# Designing a minibinder for a Halobacteroidaceae kinase/pyrophosphorylase

A tyrosine stands out on one helix of this target, a kinase/pyrophosphorylase from Halobacteroidaceae, amid greasy side chains bordered by charged ones. A 64-residue minibinder lays its first helix across this site. Every structure here is computed, and every verdict on binding comes from a prediction about the interface, not a measurement.

Target sequence: MAKLKVDYQSKIQAMEFVVAADDRFDWTRLDKADIILVGASGTAKTPLALYLGYQGYKAANLPLVPELDFGREKLIDYKAKIIGLTIDEDSLKKHRKRKLLDLGLGLDVEYVTDDRIRYELEYAQRVMNKLRSPIINVTDKRIEKLAFQVKELYRNK

Starting binder: DDDDRRRYRMAALEFLLYLITSYFNDDFPDNEYFDDNDQFYYYRPGDTFEVYDRDGNLLFQFDV

The predicted pose of the binder on its target:
Amino acid sequence: MAKLKVDYQSKIQAMEFVVAADDRFDWTRLDKADIILVGASGTAKTPLALYLGYQGYKAANLPLVPELDFGREKLIDYKAKIIGLTIDEDSLKKHRKRKLLDLGLGLDVEYVTDDRIRYELEYAQRVMNKLRSPIINVTDKRIEKLAFQVKELYRNK
Amino acid sequence: DDDDRRRYRMAALEFLLYLITSYFNDDFPDNEYFDDNDQFYYYRPGDTFEVYDRDGNLLFQFDV
């Protein structure tokens, strides 16, 4: 009972960390994180962060969006915690189209164009290359496998 | 009380984990769910996860 209660409290703290959404970027949150997941929109950051949170890891999401590049030079200070997520262009396009359809939106939008997707992925890749942090390609992988890979990287550092 | 509220919030987060991982894994995600605690959940992948009481009051929200 005491061990299960302690493990449960750690899980609660990590899950609450993961879901502590702020509509503003907050560098102090990155100081508290065990793991920082970076990548373009649609690269499994949110489900992976929740899965890791349930396992007791304070996982932070950091979207790599070209238009929100303010202060990105500070990312090097967090290099040791960062794990990059990437995905094949075709898979990202499929994920984004599915999202739009589930939201009842049309597909004639920049978000799902090849040019926009390539631009976002190339930007994210340039950031990840500068950081020299580990990169995991999430294409066709289940969340459980991705979490295992993240945990192996975390344990080996 | 505070323990009950924390337990309900944690149960909602565990359910969100199930939904969001199932959605990513292509394991037949649902966009809406009712439970028997006088609450229902609304989930739009890539947008929101919301929990409401039977009167329609928002109890909890997480941007997914």

Each mutant is made from the running best, initially the starting binder, and compared with it. Mutations are always in the binder.

## Mutant 1

Binder Met10 lies against target Tyr8, Lys11, Ile12, Met15 and Tyr54, while binder Asp26 forms a salt bridge with target Arg98. What does Met10Ile/Asp26Tyr do?

Prediction: A large loss, with no reliable placement of the binder. Branched isoleucine may lack methionine's flexible reach, and tyrosine cannot form the salt bridge, but either could be responsible.

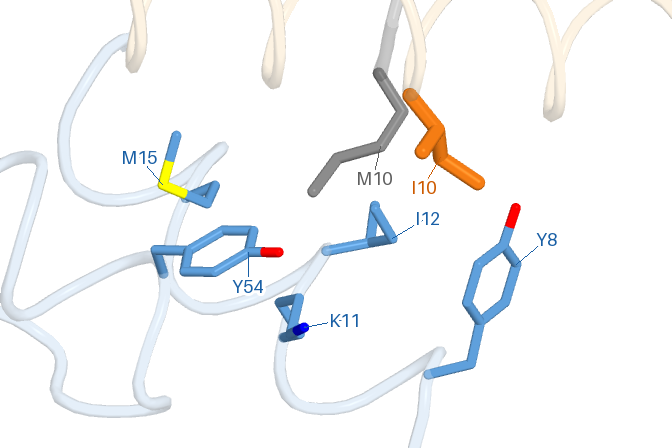
Met10Ile beside target Tyr8, Lys11, Ile12, Met15 and Tyr54, with the old side chain gray, the new one orange and target residues blue. These views use one predicted model apiece and draw its polar contacts as dashes; some don't hold up in repeat predictions, and the text doesn't count them.

## Mutant 2

Binder Arg9 pairs with target Glu16, and binder Leu17 nestles against target Leu50, Tyr51 and Tyr54. How does Arg9Glu/Leu17Tyr fare?

Prediction: It is predicted to be very harmful, leaving the binding mode uncertain. Charge repulsion at position 9, crowding at 17 or both may explain it.

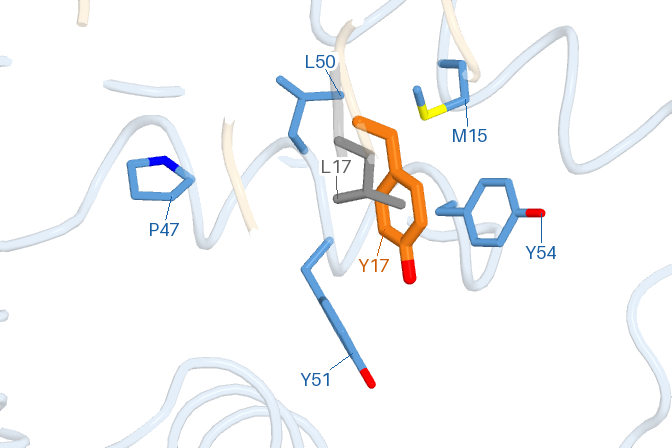
Leu17Tyr with target Met15, Leu50, Tyr51 and Tyr54.

## Mutant 3

Binder Thr21 touches target Ile143, and binder Asn25 meets target Arg142 and hydrogen-bonds to Glu144 and the Ile143 backbone. Binder Asp26 pairs with target Arg98; binder Phe62 covers target Val19, Thr46 and Leu50. What follows from Thr21Ile/Asn25Tyr/Asp26Gly/Phe62Ile?

Prediction: The predicted effect is positive, and this becomes the running best. Tyr25 hydrogen-bonds to the target backbone at Lys141 and Ile143 and rests against Arg142 and Ile143. Ile21 and Gly26 make only glancing contact, while Ile62 keeps target Val19 and Thr46. Binder Phe24 gains target Thr43 and His95, and binder Phe60 reaches target Glu16, though binder Tyr23 loosens its hold. No single mutation earns the credit, but the Arg98 salt bridge appears dispensable.

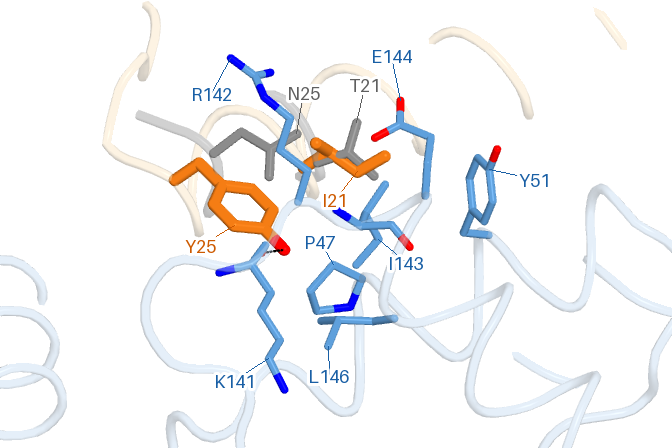
Asn25Tyr and Thr21Ile with target Pro47, Tyr51, Lys141, Arg142 and Ile143.

## Mutant 4

Binder Leu13 touches target Ile12 and Met15, and binder Glu14 touches target Tyr54. Binder Tyr23 grazes target His95, Lys99 and Asp102; binder Phe24 sits among target Thr43, Ala44, Pro47 and His95. What about Leu13Asn/Glu14Val/Tyr23His/Phe24Trp?

Prediction: Binding is predicted to be severely impaired, and no dependable complex emerges. Polar asparagine on a greasy surface and an oversized ring at position 24 are plausible causes, neither tested alone.

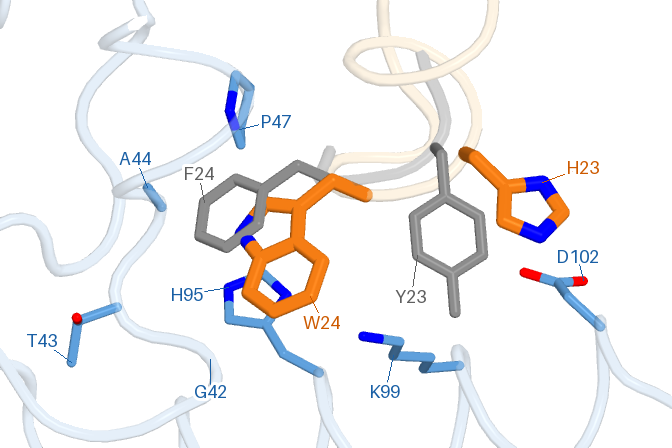
Phe24Trp and Tyr23His with target Ala44, Pro47, His95, Lys99 and Asp102.

## Mutant 5

Binder Leu16 leans on target Leu50. What is the effect of Leu16Phe?

Prediction: This mutation alone brings a large predicted loss and an unresolved placement. Both side chains are hydrophobic, so shape probably matters: a broad, rigid ring may not fit where leucine does.

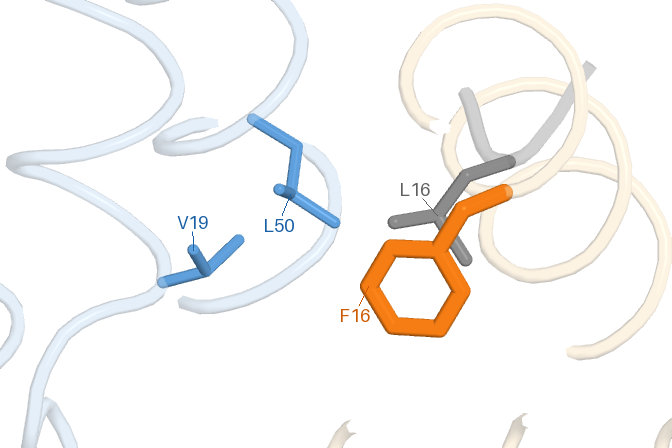
Leu16Phe with target Val19 and Leu50.

## Mutant 6

Binder Leu17 now contacts target Met15, Leu50, Tyr51 and Tyr54, and binder Phe60 lies against target Glu16. How does Leu17Ala/Phe60Met compare?

Prediction: The predicted effect is strongly negative, with no trustworthy model of the complex. Alanine would leave a gap amid the hydrophobic patch, though losing the ring at position 60 may contribute.

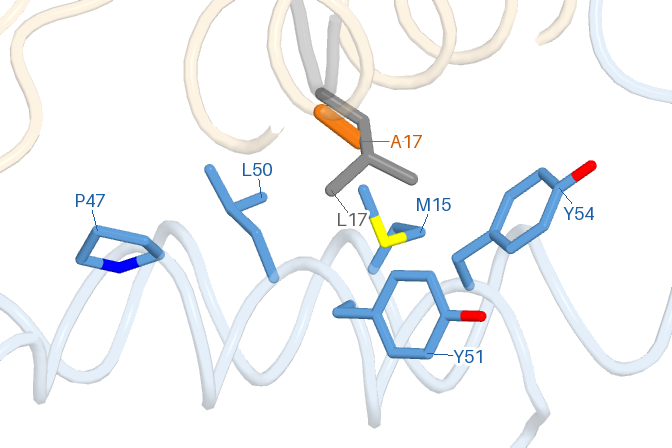
Leu17Ala with target Met15, Leu50, Tyr51 and Tyr54.

## Mutant 7

The ring of binder Phe24 is surrounded by target Thr43, Ala44, Pro47 and His95. What does Phe24Tyr change?

Prediction: It is predicted to improve binding and becomes the running best. Tyr24 keeps Ala44, Pro47 and His95, hydrogen-bonds to the backbone of target Gly42, and bonds through its own backbone to target Arg98. The added hydroxyl probably finds a polar partner while the ring stays seated.

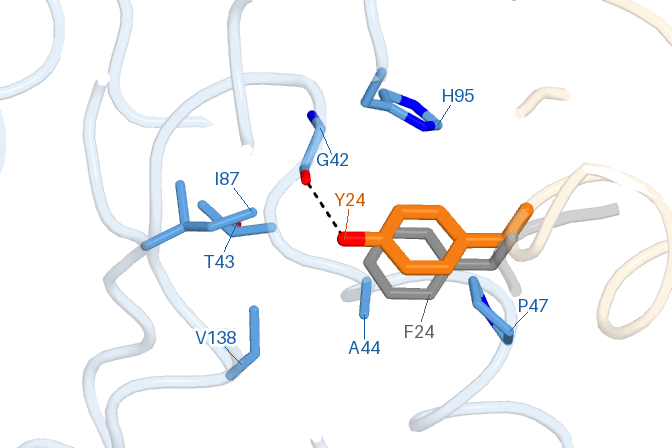
Phe24Tyr with target Gly42, Thr43, Ala44, Pro47 and His95.

## Mutant 8

Binder Arg6 meets target Tyr8 and Ile12, and binder Glu14 meets target Tyr54. Binder Ile20 covers target Thr46, Pro47 and Leu50; binder Ile62 touches target Val19 and Thr46. What results from Arg6Glu/Glu14Lys/Ile20Asn/Ile62Leu?

Prediction: A large predicted loss. Lys14 still reaches Tyr54, but Glu6 only skims the target, Asn20 gives up Thr46, and Leu62 makes no lasting contact. The salt bridge from binder Asp47 to target Lys99 also goes. Thinner packing across the interface is a likely cause.

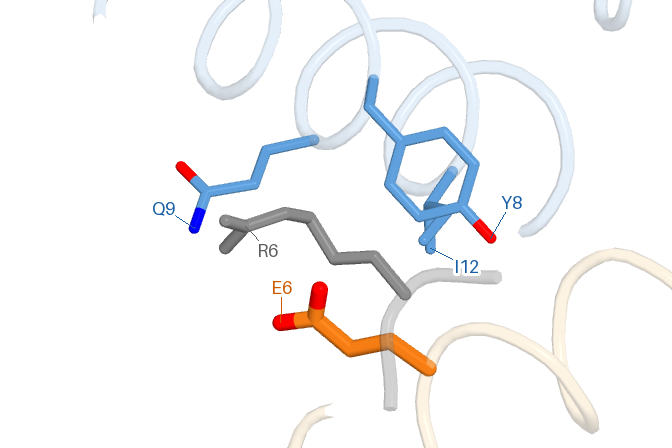
Arg6Glu with target Tyr8, Gln9 and Ile12.

## Mutant 9

Binder Leu16 still rests on target Leu50. How does Leu16Glu fare?

Prediction: The mutation is predicted to be very harmful, and the binder finds no convincing position. Burying a charge against leucine is probably costly. Together with Leu16Phe, this suggests that both hydrophobicity and shape matter here.

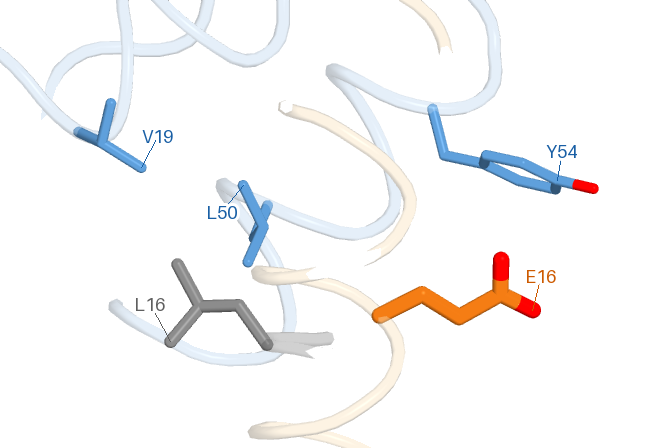
Leu16Glu, laid onto the earlier design's pose, with target Val19, Leu50 and Tyr54.

## Mutant 10

Binder Ile20 lies over target Thr46, Pro47 and Leu50, and binder Phe60 touches target Glu16. What does Ile20Val/Phe60Tyr do?

Prediction: A predicted gain makes this the running best. Val20 keeps the same partners with a smaller side chain, while Tyr60 adds a hydrogen bond to target Glu16 and contact with Val19. That bond is an attractive explanation, but neither mutation is tested separately.

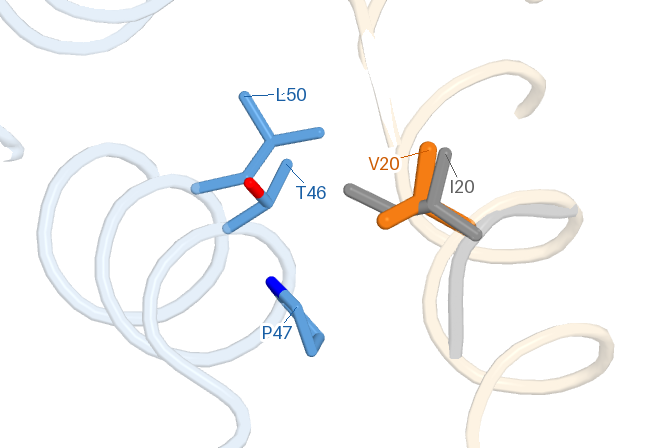
Ile20Val with target Thr46, Pro47 and Leu50.

## Mutant 11

Binder Tyr24 contacts target Ala44, Pro47 and His95 and hydrogen-bonds to Gly42 and Arg98. What happens with Tyr24Gln?

Prediction: It is predicted to impair binding. Gln24 retains only Ala44 and Pro47. Binder Val20 also slips off target Thr46 and Leu50, and binder Asp27 loses its salt bridge to target Arg142. Polarity alone seems insufficient; the ring probably fills the pocket and steadies its neighbors.

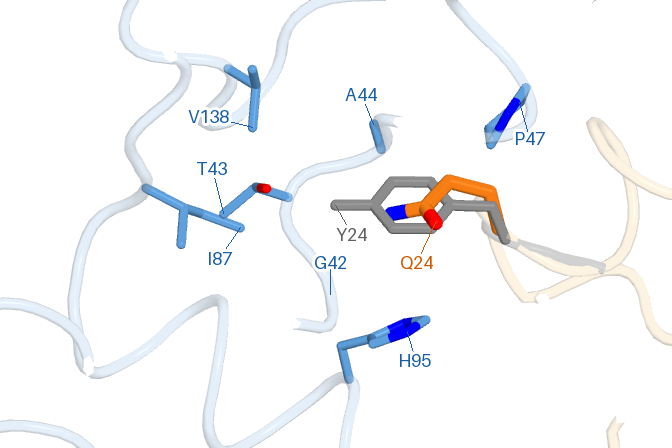
Tyr24Gln with target Gly42, Ala44, Pro47 and His95.

## Mutant 12

Binder Arg6 touches target Ile12 near the like-charged Lys5, and binder Leu13 touches target Ile12 and Met15. Binder Glu14 hydrogen-bonds to target Tyr54; binder Ile62 meets target Val19 and Thr46. How does Arg6Val/Leu13Ala/Glu14Gln/Ile62Phe compare?

Prediction: The predicted effect is negative. Val6 shifts to target Tyr8 and Gln9, Gln14 preserves the hydrogen bond, and Phe62 adds target Leu50. Ala13 loses Ile12, however, and binder Leu17, Val20 and Asp27 lose target Met15, Thr46 and Arg142, respectively. Looser packing along the helix may outweigh the additions.

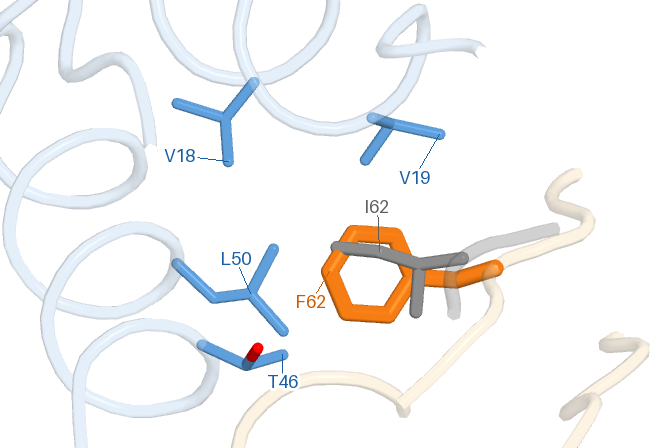
Ile62Phe with target Val18, Val19, Thr46 and Leu50.

## Mutant 13

Binder Leu13 sits against target Ile12 and Met15, while binder Tyr23 just brushes target Lys99 and Asp102. What comes of Leu13Ile/Tyr23Leu?

Prediction: A steep predicted loss, without a credible bound arrangement. The old contacts do not explain so large an effect. Isoleucine's branching near the backbone may suit this helix poorly, or Tyr23 may support the binder's fold.

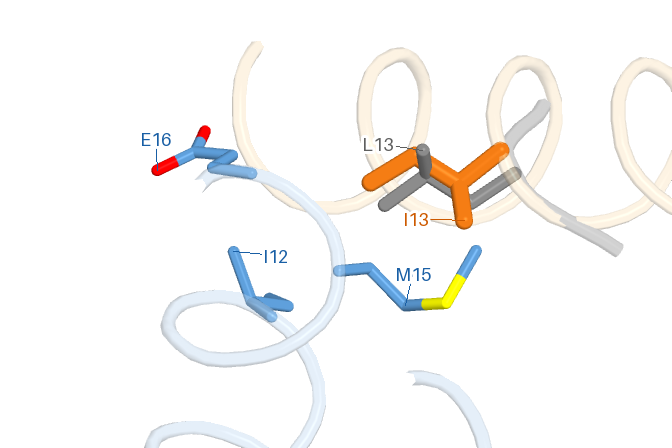
Leu13Ile with target Ile12, Met15 and Glu16.

## Mutant 14

Binder Asp27 forms a salt bridge with target Arg142, and binder Asp35 has no persistent target partner. What does Asp27Glu/Asp35Tyr do?

Prediction: The pair is predicted to be harmless but no real help, so it is not carried forward. Glu27 keeps the salt bridge, Tyr35 stays clear of the target, and the backbone of binder Val64 gains a hydrogen bond to target Lys99. The loop apparently accommodates either acid.

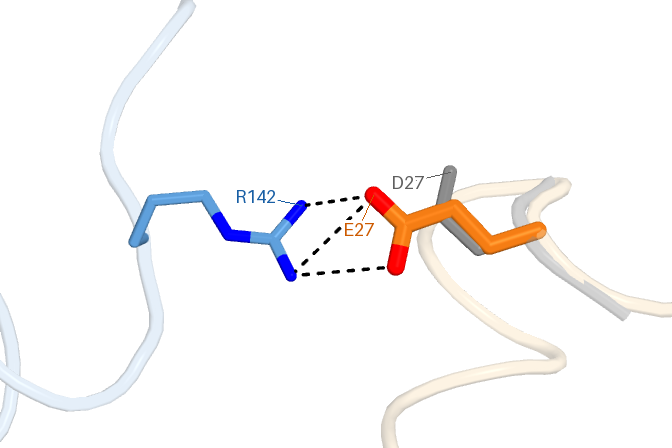
Asp27Glu with target Arg142.

## Mutant 15

Binder Leu13 contacts target Ile12 and Met15, and binder Val20 contacts target Thr46, Pro47 and Leu50. How does Leu13Phe/Val20Trp fare?

Prediction: Binding is predicted to be greatly impaired. Phe13 spreads over target Met15, Val19, Leu50 and Tyr54, and Trp20 keeps valine's partners. Yet binder Leu17, Arg44 and Ile62 lose target Met15, Asp102 and Val19, respectively. One or both rings may wedge the surfaces apart.

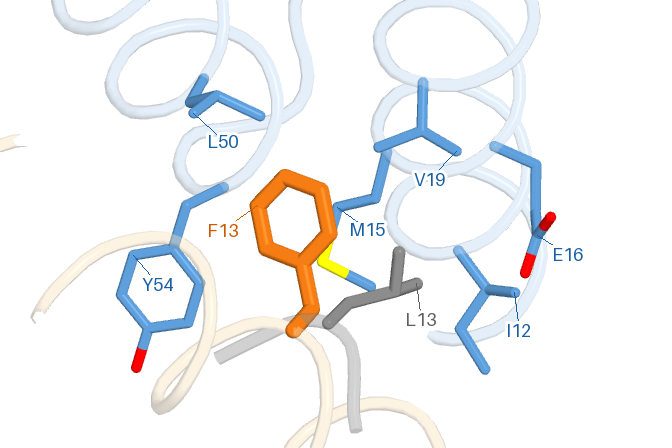
Leu13Phe with target Ile12, Met15, Val19, Leu50 and Tyr54.

## Mutant 16

Binder Arg6 and Leu13 share target Ile12, with Leu13 also on Met15. Binder Leu17 meets target Met15, Leu50, Tyr51 and Tyr54, and binder Asp63 grazes target Thr46. What follows from Arg6Leu/Leu13Met/Leu17Gln/Asp63Thr?

Prediction: The combination is predicted to be very harmful, leaving the docking in doubt. Polar glutamine in the hydrophobic center is a reasonable suspect, although the other mutations cannot be cleared.

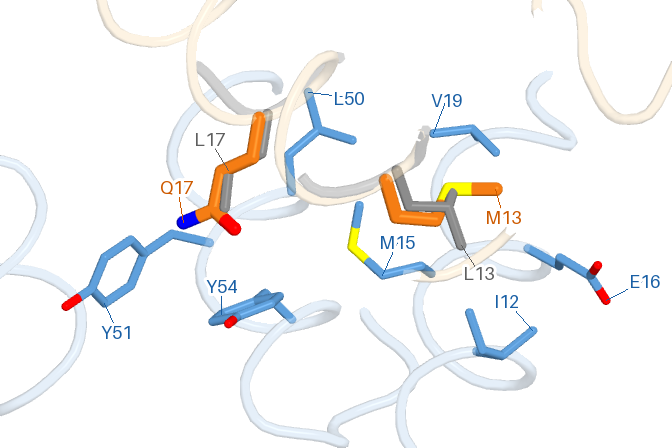
Leu17Gln and Leu13Met with target Ile12, Met15, Leu50, Tyr51 and Tyr54.

## Mutant 17

Binder Arg6 touches target Ile12 close to Lys5, while binder Tyr60 hydrogen-bonds to target Glu16 and touches Val19. What is the effect of Arg6Ser/Tyr60Glu?

Prediction: It is strongly negative in the model, which yields no secure placement. Binder Glu60 would face the like charge of target Glu16, and serine may be too short to reach Ile12; either could matter.

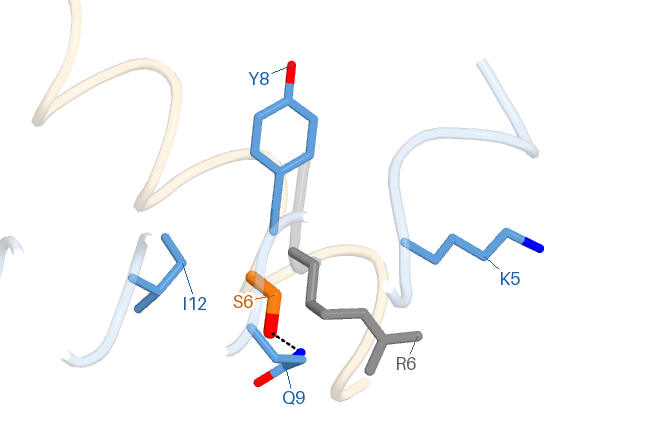
Arg6Ser with target Lys5, Tyr8, Gln9 and Ile12.

## What this target wants

Mutant 10 is the overall best, carrying Ile20Val/Thr21Ile/Phe24Tyr/Asn25Tyr/Asp26Gly/Phe60Tyr/Phe62Ile. It is predicted to bind far better than the starting binder, with a confidently modelled interface.

Final binder: DDDDRRRYRMAALEFLLYLVISYYYGDFPDNEYFDDNDQFYYYRPGDTFEVYDRDGNLLYQIDV

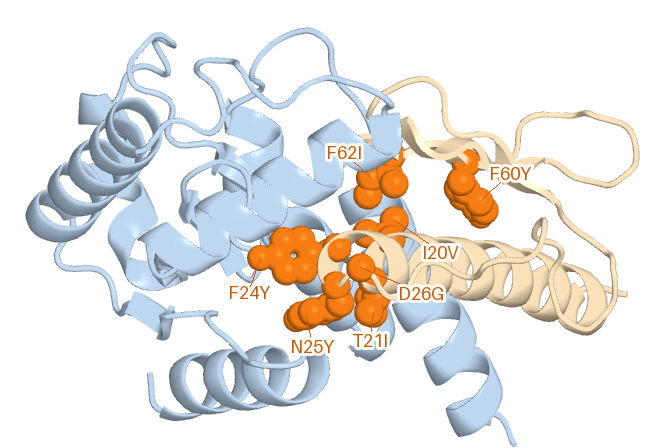
The final complex, with the target pale blue, the binder pale orange and side chains that differ from the start as orange spheres.

The predictions favor a hydrophobic helix face, with binder Met10, Leu13, Leu16, Leu17 and Val20 covering target Ile12, Met15, Pro47, Leu50, Tyr51 and Tyr54. Leucine at 16 has direct support; the other positions change only in combinations. Binder Ile62 extends this surface to target Val19 and Thr46.

They also favor rings that can hydrogen-bond. Binder Tyr24, bonded to target Gly42, is the clearest case, outdoing phenylalanine and glutamine. Binder Tyr25 by target Lys141 and Ile143, and Tyr60 by target Glu16, belong to predicted gains shared with other mutations.

At the rim, the favored design pairs opposite charges: binder Asp3, Arg9, Asp27, Arg44 and Asp47 with target Lys5, Glu16, Arg142, Asp102 and Lys99, respectively. Either acid serves at position 27.

The predictions argue against acids facing target Glu16, and against polar, undersized or bulky replacements along the helix face from positions 13 to 20.